# Designing a minibinder for a halobacterial ubiquitin-like protein

How can a helical binder cover exposed nonpolar side chains when charged groups lie all around them? This site, on a ubiquitin-like domain-containing protein from Halobacteria, combines strands bearing valine and leucine with loops rich in aspartate. Burying nonpolar surface is generally favorable, but taking water away from a charge is costly unless a partner replaces it.

Target sequence: MGERIHVEGTEVPVESGTTVQQLKERLGRDDGELATYEENGEVKVLGDRDIVADAVPEETNIILTDINT

Starting minibinder, 91 residues: SEEEILERYRKVLEKVFKSKKPEKYKKELKEILSKVESKEAVEKVKNVFGSVIKEEREKLGKKGKEKEWKEKAAFLYNIYKAWLNEFLAKQ

Modelled complex:
């Protein structure tokens, strides 16, 4: 069963047990990227072990930011 | 000097992760970042930020304190991002 989440504006269906790390892997993104979303005008950070469907509501937009050199 | 600015930035970032009151470092962080003058130094600032965030993710993750890491990382990222946006807008 999927949840509708956006990653950098693109809808990505997410299974209920998918972690942020697995989402990065599925999208071919670097595992060191910082995953963020906005809540009430503030930027919040997601951990790699967070389960996406538990951590954010449906239709949340997740941004992946390169903080590596 | 640029190296002193970067070292001071790293030290304060690390202090935030050890502090019960991260907010008290906001002005100091803004002051340190305001001294960055070159575009080449911007990449070095990013590397220092990223290095500390990743190191503290490992440390706090091993202690079961991922929530603390997320909150402090968000605090620091908001300051860094605001500075970066202002710096780039002046180019």
């Amino acid at each position: 069963m999927g949840e509708r989440i956006h990653v950098e504006g693109t809808e990505v269906p997410v299974e209920s047990g998918t972690t942020v790390q697995q989402l990065k892997e599925r999208l071919g993104r670097d595992d060191g990227e910082l995953a963020t979303y906005e809540e009430n005008g503030e930027v919040k950070v997601l951990g790699d072990r967070d389960i996406v469907a538990d951590a954010v509501p449906e239709e949340t937009n997740i941004i992946l930011t390169d903080i590596n050199t | 000097s640029e190296e002193e600015i970067l070292e001071r930035y790293r030290k304060v970032l690390e202090k935030v992760f050890k502090s019960k009151k991260p907010e008290k470092y906001k002005k100091e962080l803004k002051e340190i970042l305001s001294k960055v003058e070159s575009k080449e130094a911007v990449e070095k600032v990013k590397n220092v930020f990223g290095s500390v965030i990743k190191e503290e993710r490992e440390k706090l993750g091993k202690k079961g304190k991922e929530k603390e890491w997320k909150e402090k990382a968000a605090f620091l990222y908001n300051i860094y991002k605001a500075w970066l946006n202002e710096f780039l807008a002046k180019q």

The binder's helix 3 lies against target residues Asp66 to Thr69, while helix 4 crosses the target strands carrying Leu34, Val43 and Val45. Every structure here, and every gain, loss or neutral effect, is a computational estimate rather than a measurement. Each candidate is made from, and compared with, the parent sequence, meaning the best design so far. Residues belong to the binder unless marked as the target's.

Candidate 1. Asn47, on helix 3, rests against target Thr69. How does the N47T variant bind compared with the parent sequence? Prediction: It binds about equally well, and the parent stays. Threonine keeps the contact, suggesting that either small polar side chain serves.

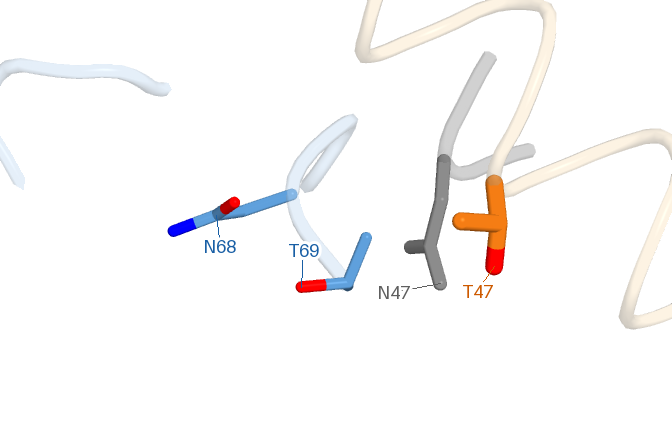
N47T near target Asn68 and Thr69, with the old side chain gray, the new one orange and target residues blue. In every panel, a dashed line is a polar contact in that particular model; the text goes by what most predictions agree on, which may be fewer bonds.

Candidate 2. Lys70, on helix 4, touches target Val45 and Leu46 and forms a salt bridge with target Asp50. Would K70R leave binding unaffected? Prediction: No, binding would drop sharply. Arginine keeps the bridge but shifts from target Val45 toward Gly47. Its broad guanidinium group may fit this spot poorly.

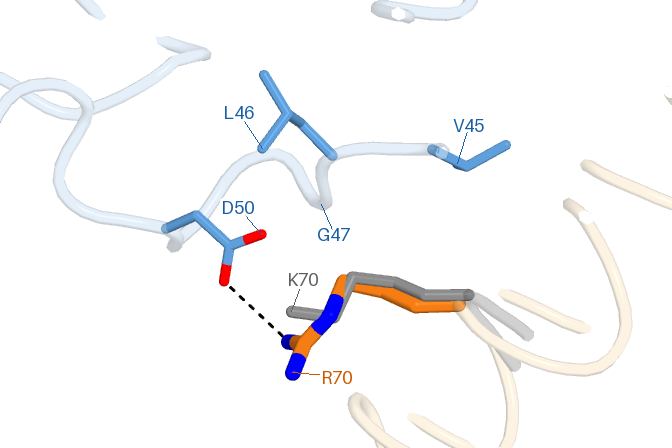
K70R beside target Val45, Leu46, Gly47 and Asp50.

Candidate 3. Gly50, on helix 3, only grazes target Ile67. How does G50Q alter the interaction? Prediction: The interaction is greatly diminished. No reliable bound arrangement emerges, possibly because glutamine needs room where the helix closely approaches the target.

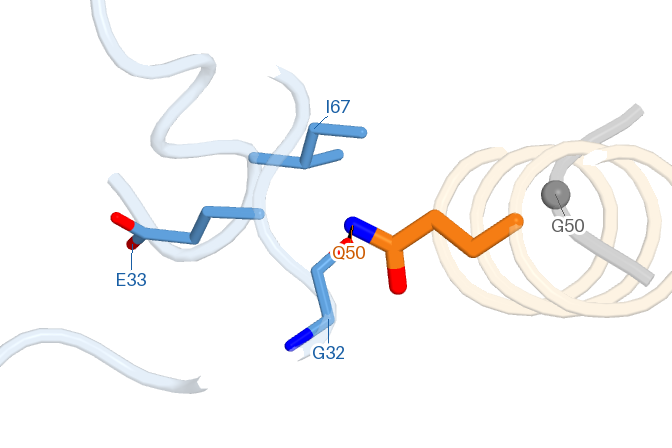
G50Q with target Gly32, Glu33 and Ile67.

Candidate 4. Ala73, on helix 4, sits against target Val45. What does A73N mean for target engagement? Prediction: Probably weaker engagement. Asparagine still meets that valine, but Ile53 and Lys54 lose target Ile67. A larger, polar group here may nudge the binder out of position.

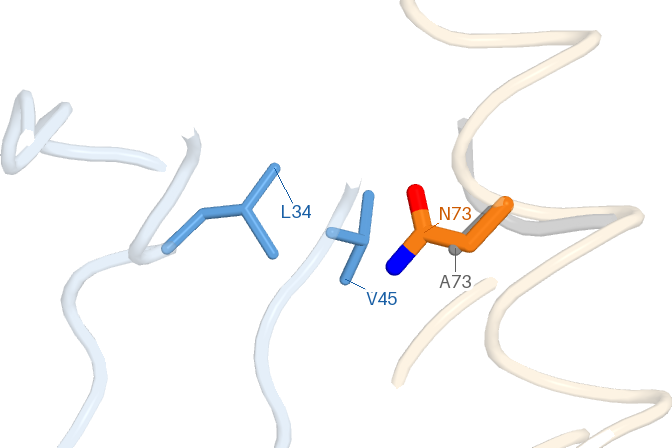
A73N beside target Leu34 and Val45.

Candidate 5. Gly50 brushes target Ile67, while loop residue Gly64 has no lasting target contact. What would you expect from G50A/G64S? Prediction: Weaker binding is likely. Ala50 meets target Ile67 and Arg57 gains a hydrogen bond to the target Gly32 backbone, but Phe49 and Ile53 lose that isoleucine and Tyr77 loses target Thr36. Even a methyl group may act as a wedge, although G64S could contribute.

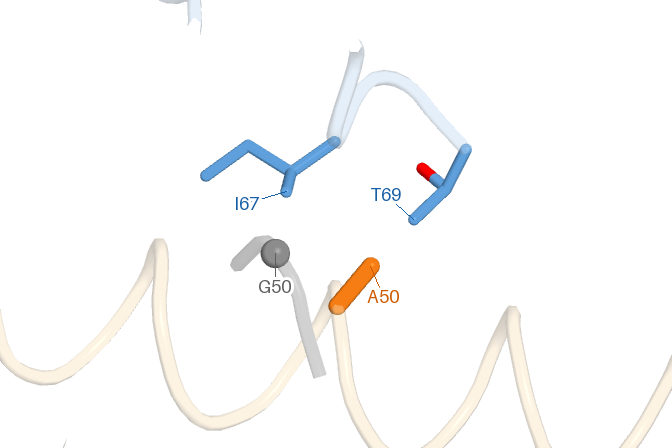
G50A near target Ile67 and Thr69.

Candidate 6. Arg57, on helix 3, lies near another positive charge, target Lys24. Does the R57K variant bind more tightly than the parent sequence? Prediction: Yes, it binds more tightly, and R57K is carried forward. Lys57 remains near target Lys24 but forms a salt bridge with target Asp48, and Ala74 gains contact with target Lys44. The slimmer lysine may fit better among these charges.

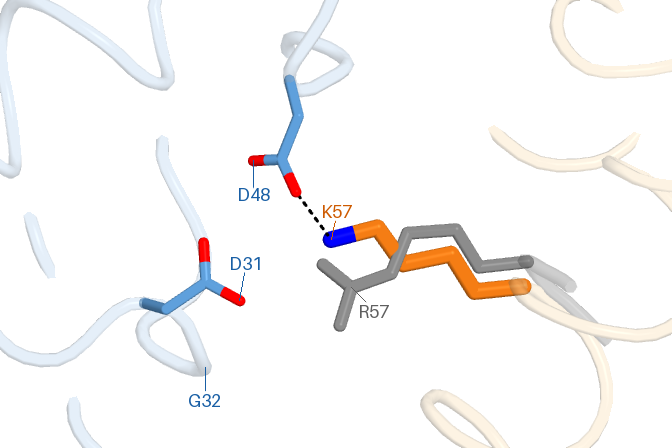
R57K with target Asp31, Gly32 and Asp48.

Candidate 7. On helix 4, Glu66 pairs with target Arg49, while Lys70 pairs with target Asp50 and lies along target Val45 to Gly47. How does the E66R/K70E variant compare? Prediction: It binds more tightly and becomes the parent sequence. Arg66 rests against target Arg49, and Glu70 touches target Leu46 and hydrogen-bonds to the target Gly47 backbone. These contacts may outweigh trading both salt bridges for like-charge neighbors and losing Tyr77's hydrogen bond to target Thr65. Neither substitution can be credited alone.

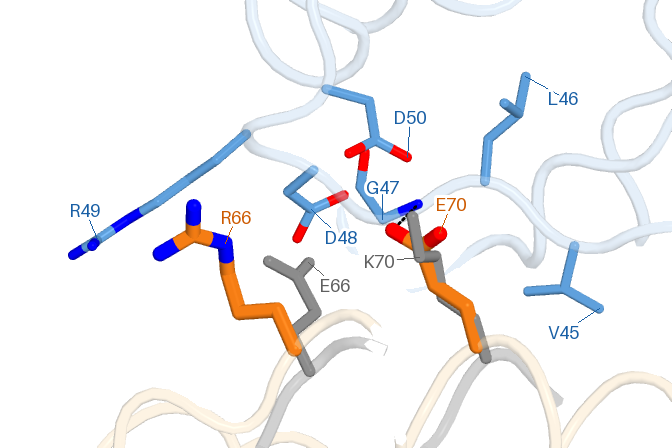
E66R/K70E along target Val45 to Asp50.

Candidate 8. Val12, on helix 1, lies away from the interface. Would V12A leave binding unaffected? Prediction: Yes, essentially unaffected, and the parent stays. Alanine is also out of reach, and added packing between Lys46 and target Asp66 brings no evident benefit.

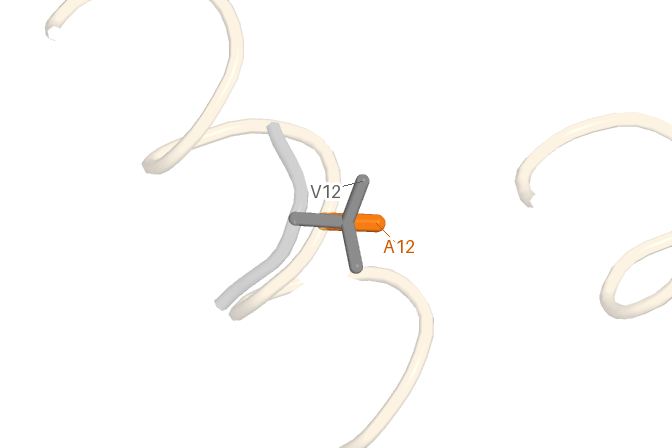
V12A, with no target residue close enough to draw.

Candidate 9. Glu43, on helix 3, skims target Thr69, and Lys57 pairs with target Asp48. How does E43R/K57R alter the interaction? Prediction: It is diminished. Arg43 finds no steady partner, and Lys54 loses target Gly32 and Ile67. Arg57 keeps the salt bridge, so lysine's advantage probably involves shape more than charge.

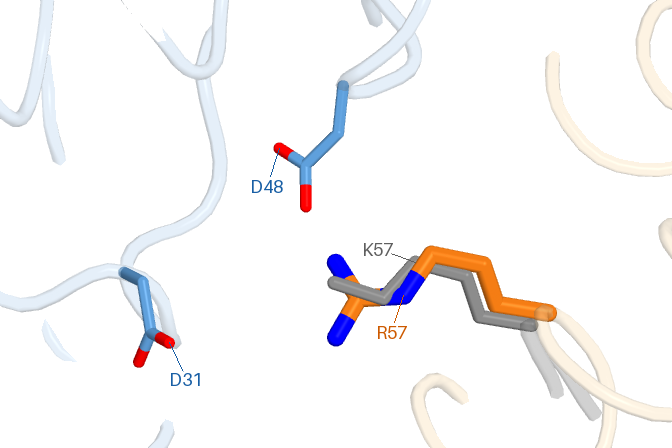
K57R near target Asp31 and Asp48.

Candidate 10. Glu70 and Asn78, both on helix 4, hydrogen-bond to the target backbone at Gly47 and Val43, respectively. What follows from E70P/N78L? Prediction: Probably much weaker engagement, with no dependable model of the complex. Neither new side chain can make those bonds, and proline may distort the helix, but the effects cannot be separated.

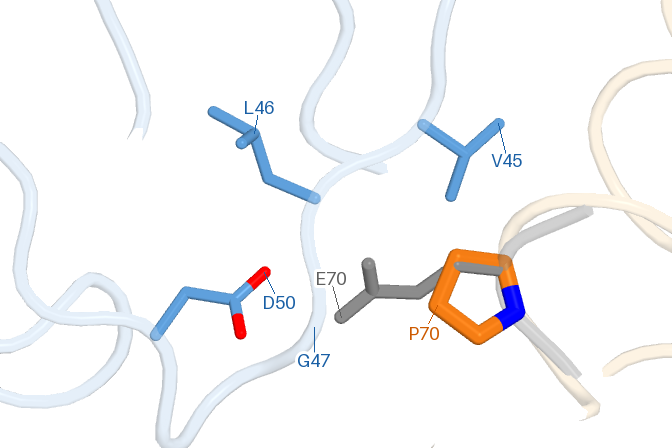
E70P laid onto the parent's pose, with target Val45, Leu46, Gly47 and Asp50.

Candidate 11. Arg66 leans on target Arg49, and Ala73 on target Val45. What would you expect from R66Q/A73Q? Prediction: Expect far weaker binding. The binder's placement becomes uncertain. Crowding at position 73 would agree with A73N, although this pair does not isolate it.

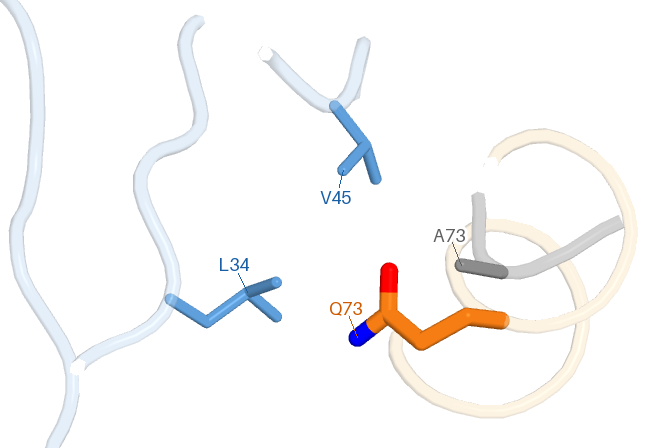
A73Q beside target Leu34 and Val45.

Candidate 12. Lys54, on helix 3, contacts target Gly32 and Ile67. Does the K54L variant bind more tightly than the parent sequence? Prediction: Yes, and K54L is carried forward. Leucine touches the same residues, plausibly covering the isoleucine without the cost of partly burying a charge.

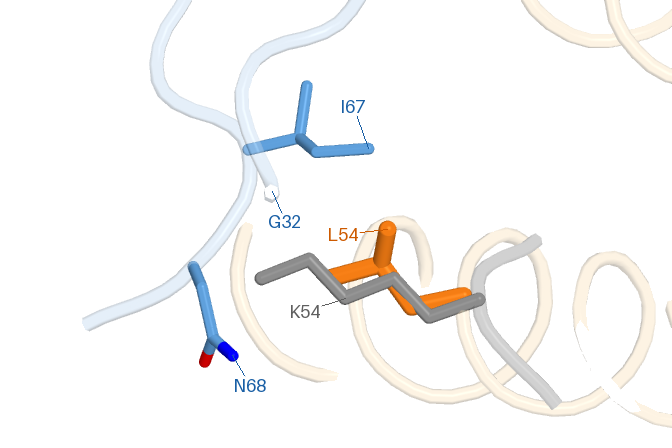
K54L with target Gly32, Ile67 and Asn68.

Candidate 13. Arg66 meets target Arg49, while Ala74, on helix 4, touches target Lys44 and Val45. How does the R66Q/A74G variant compare? Prediction: It binds much as the parent does and is not kept. Gln66 hydrogen-bonds to target Asp50 and the target backbone at Asp48 and Arg49, while Gly74 hardly reaches the strand. Polar gains may offset lost packing.

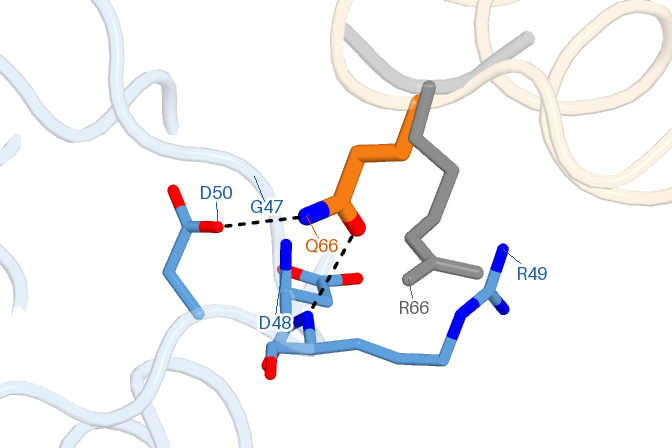
R66Q along target Gly47 to Asp50.

Candidate 14. Glu43 makes only glancing contact with target Thr69. Would E43I leave binding unaffected? Prediction: Yes, essentially, so the parent stays. Isoleucine makes no persistent contact and apparently has nothing to bury itself against.

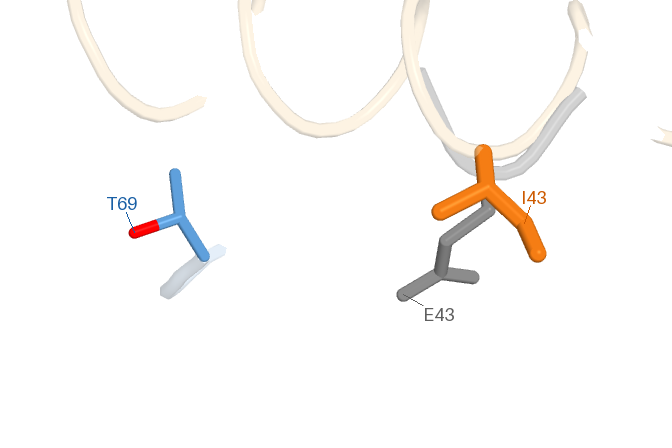
E43I near target Thr69.

Candidate 15. Tyr77, on helix 4, spans target Leu34, Thr36 and Val43, while Glu56, on helix 3, has no regular target partner. How does E56N/Y77L alter the interaction? Prediction: It is diminished. Asn56 remains uninvolved, and Leu77 only brushes the strands. Losing the aromatic ring's reach is the likelier cause.

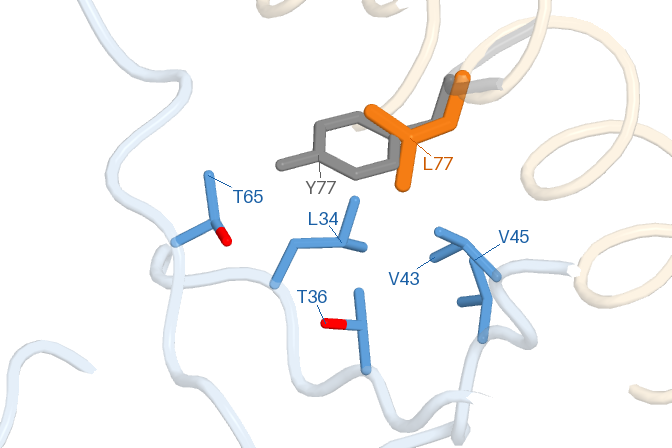
Y77L with target Leu34, Thr36, Val43 and Val45.

Candidate 16. Lys46, on helix 3, lies against target Asp66 and Ile67, making both a salt bridge and a backbone hydrogen bond with the aspartate. What does K46V do to engagement? Prediction: Engagement is probably far weaker, and no convincing complex emerges. Short, uncharged valine can make neither polar link, which likely removes an anchor.

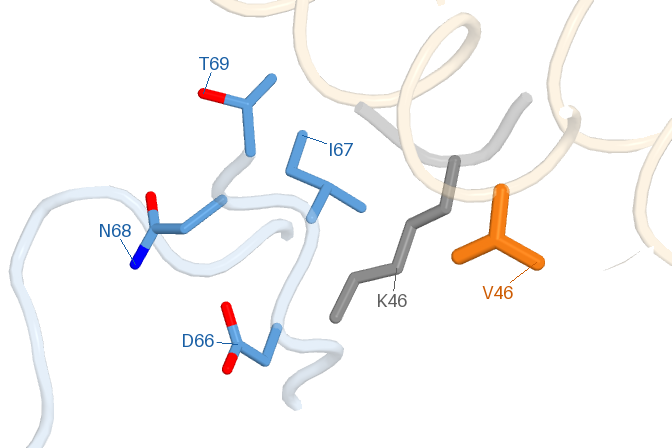
K46V beside target Asp66 to Thr69.

Candidate 17. Leu54 covers target Gly32 and Ile67, and Glu70 engages target Leu46 and Gly47. What would you expect from L54T/E70N? Prediction: Much weaker binding is likely. No trustworthy contacts are available to explain it, though both shorter side chains might fail to reach their partners.

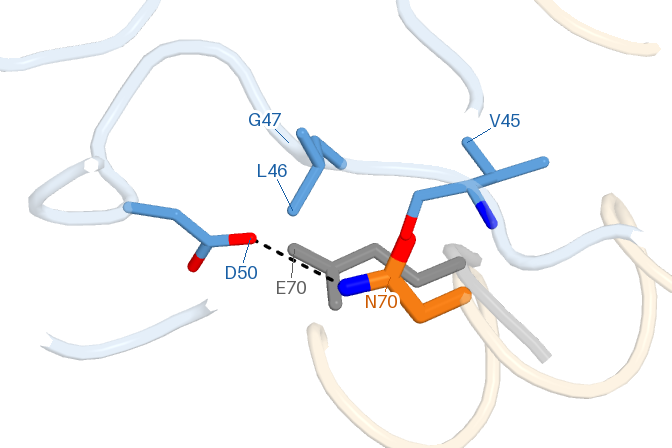
E70N with target Val45, Leu46, Gly47 and Asp50.

Candidate 18. Glu70 bonds to the target Gly47 backbone, and Ala74 sits against target Lys44 and Val45. Does the E70K/A74K variant bind more tightly than the parent sequence? Prediction: No, binding is weaker, and the binder docks differently. Lys70 now pairs with target Asp66, and Lys74 hydrogen-bonds to the target Asn68 backbone. Since earlier parents accommodate Lys70, bulk and charge at position 74 are the likelier cause.

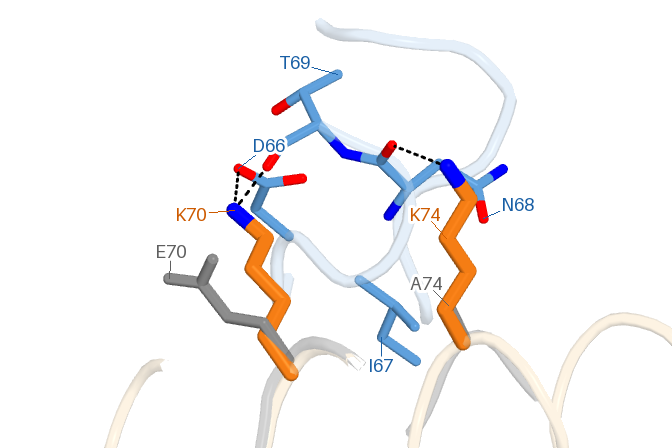
E70K/A74K near target Asp66 to Thr69, with the parent laid onto the candidate's pose.

Candidate 19. Glu43 lies just within reach of target Thr69. How does the E43Q variant compare? Prediction: It binds about as well as the parent, which stays. Glutamine holds no steady contact, suggesting that this peripheral charge matters little.

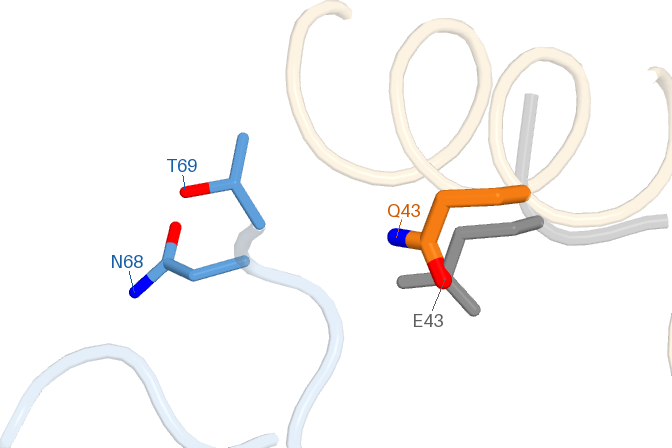
E43Q near target Asn68 and Thr69.

The best design carries K54L/R57K/E66R/K70E. Its interface is modelled with confidence, and it is predicted to bind far better than the starting design.

Final sequence: SEEEILERYRKVLEKVFKSKKPEKYKKELKEILSKVESKEAVEKVKNVFGSVILEEKEKLGKKGKRKEWEEKAAFLYNIYKAWLNEFLAKQ

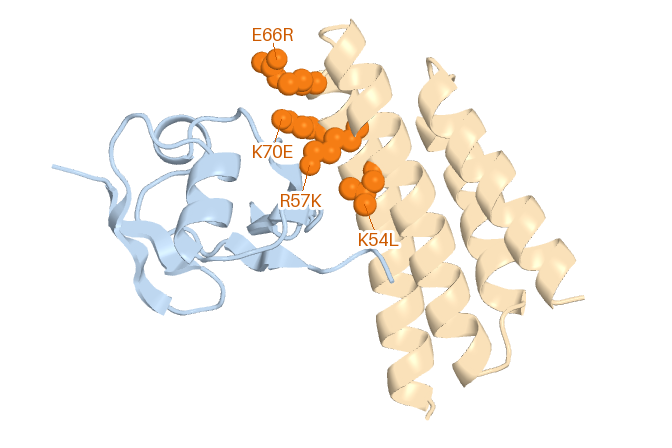
The final complex, with the target pale blue, the binder pale orange and side chains that differ from the start as orange spheres.

On helix 3, the predictions favor surrounding target Ile67 with nonpolar Phe49, Ile53 and Leu54, while Gly50 leaves it room. They also favor lysines at positions 46 and 57, facing target Asp66 and Asp48. Positions 43 and 47 appear more forgiving.

On helix 4, the favored design covers the target strands with aromatic Trp69 and Tyr77 and keeps positions 73 and 74 small. Glu70 and Asn78 hydrogen-bond to the target backbone, with Glu70 favored in combination with Arg66. The predictions argue against enlarging positions 50, 73 or 74, shortening Lys46 or Tyr77, or placing arginine at 70. They also caution against choosing side chains by charge alone, since close fit and backbone hydrogen bonds appear able to outweigh a salt bridge here.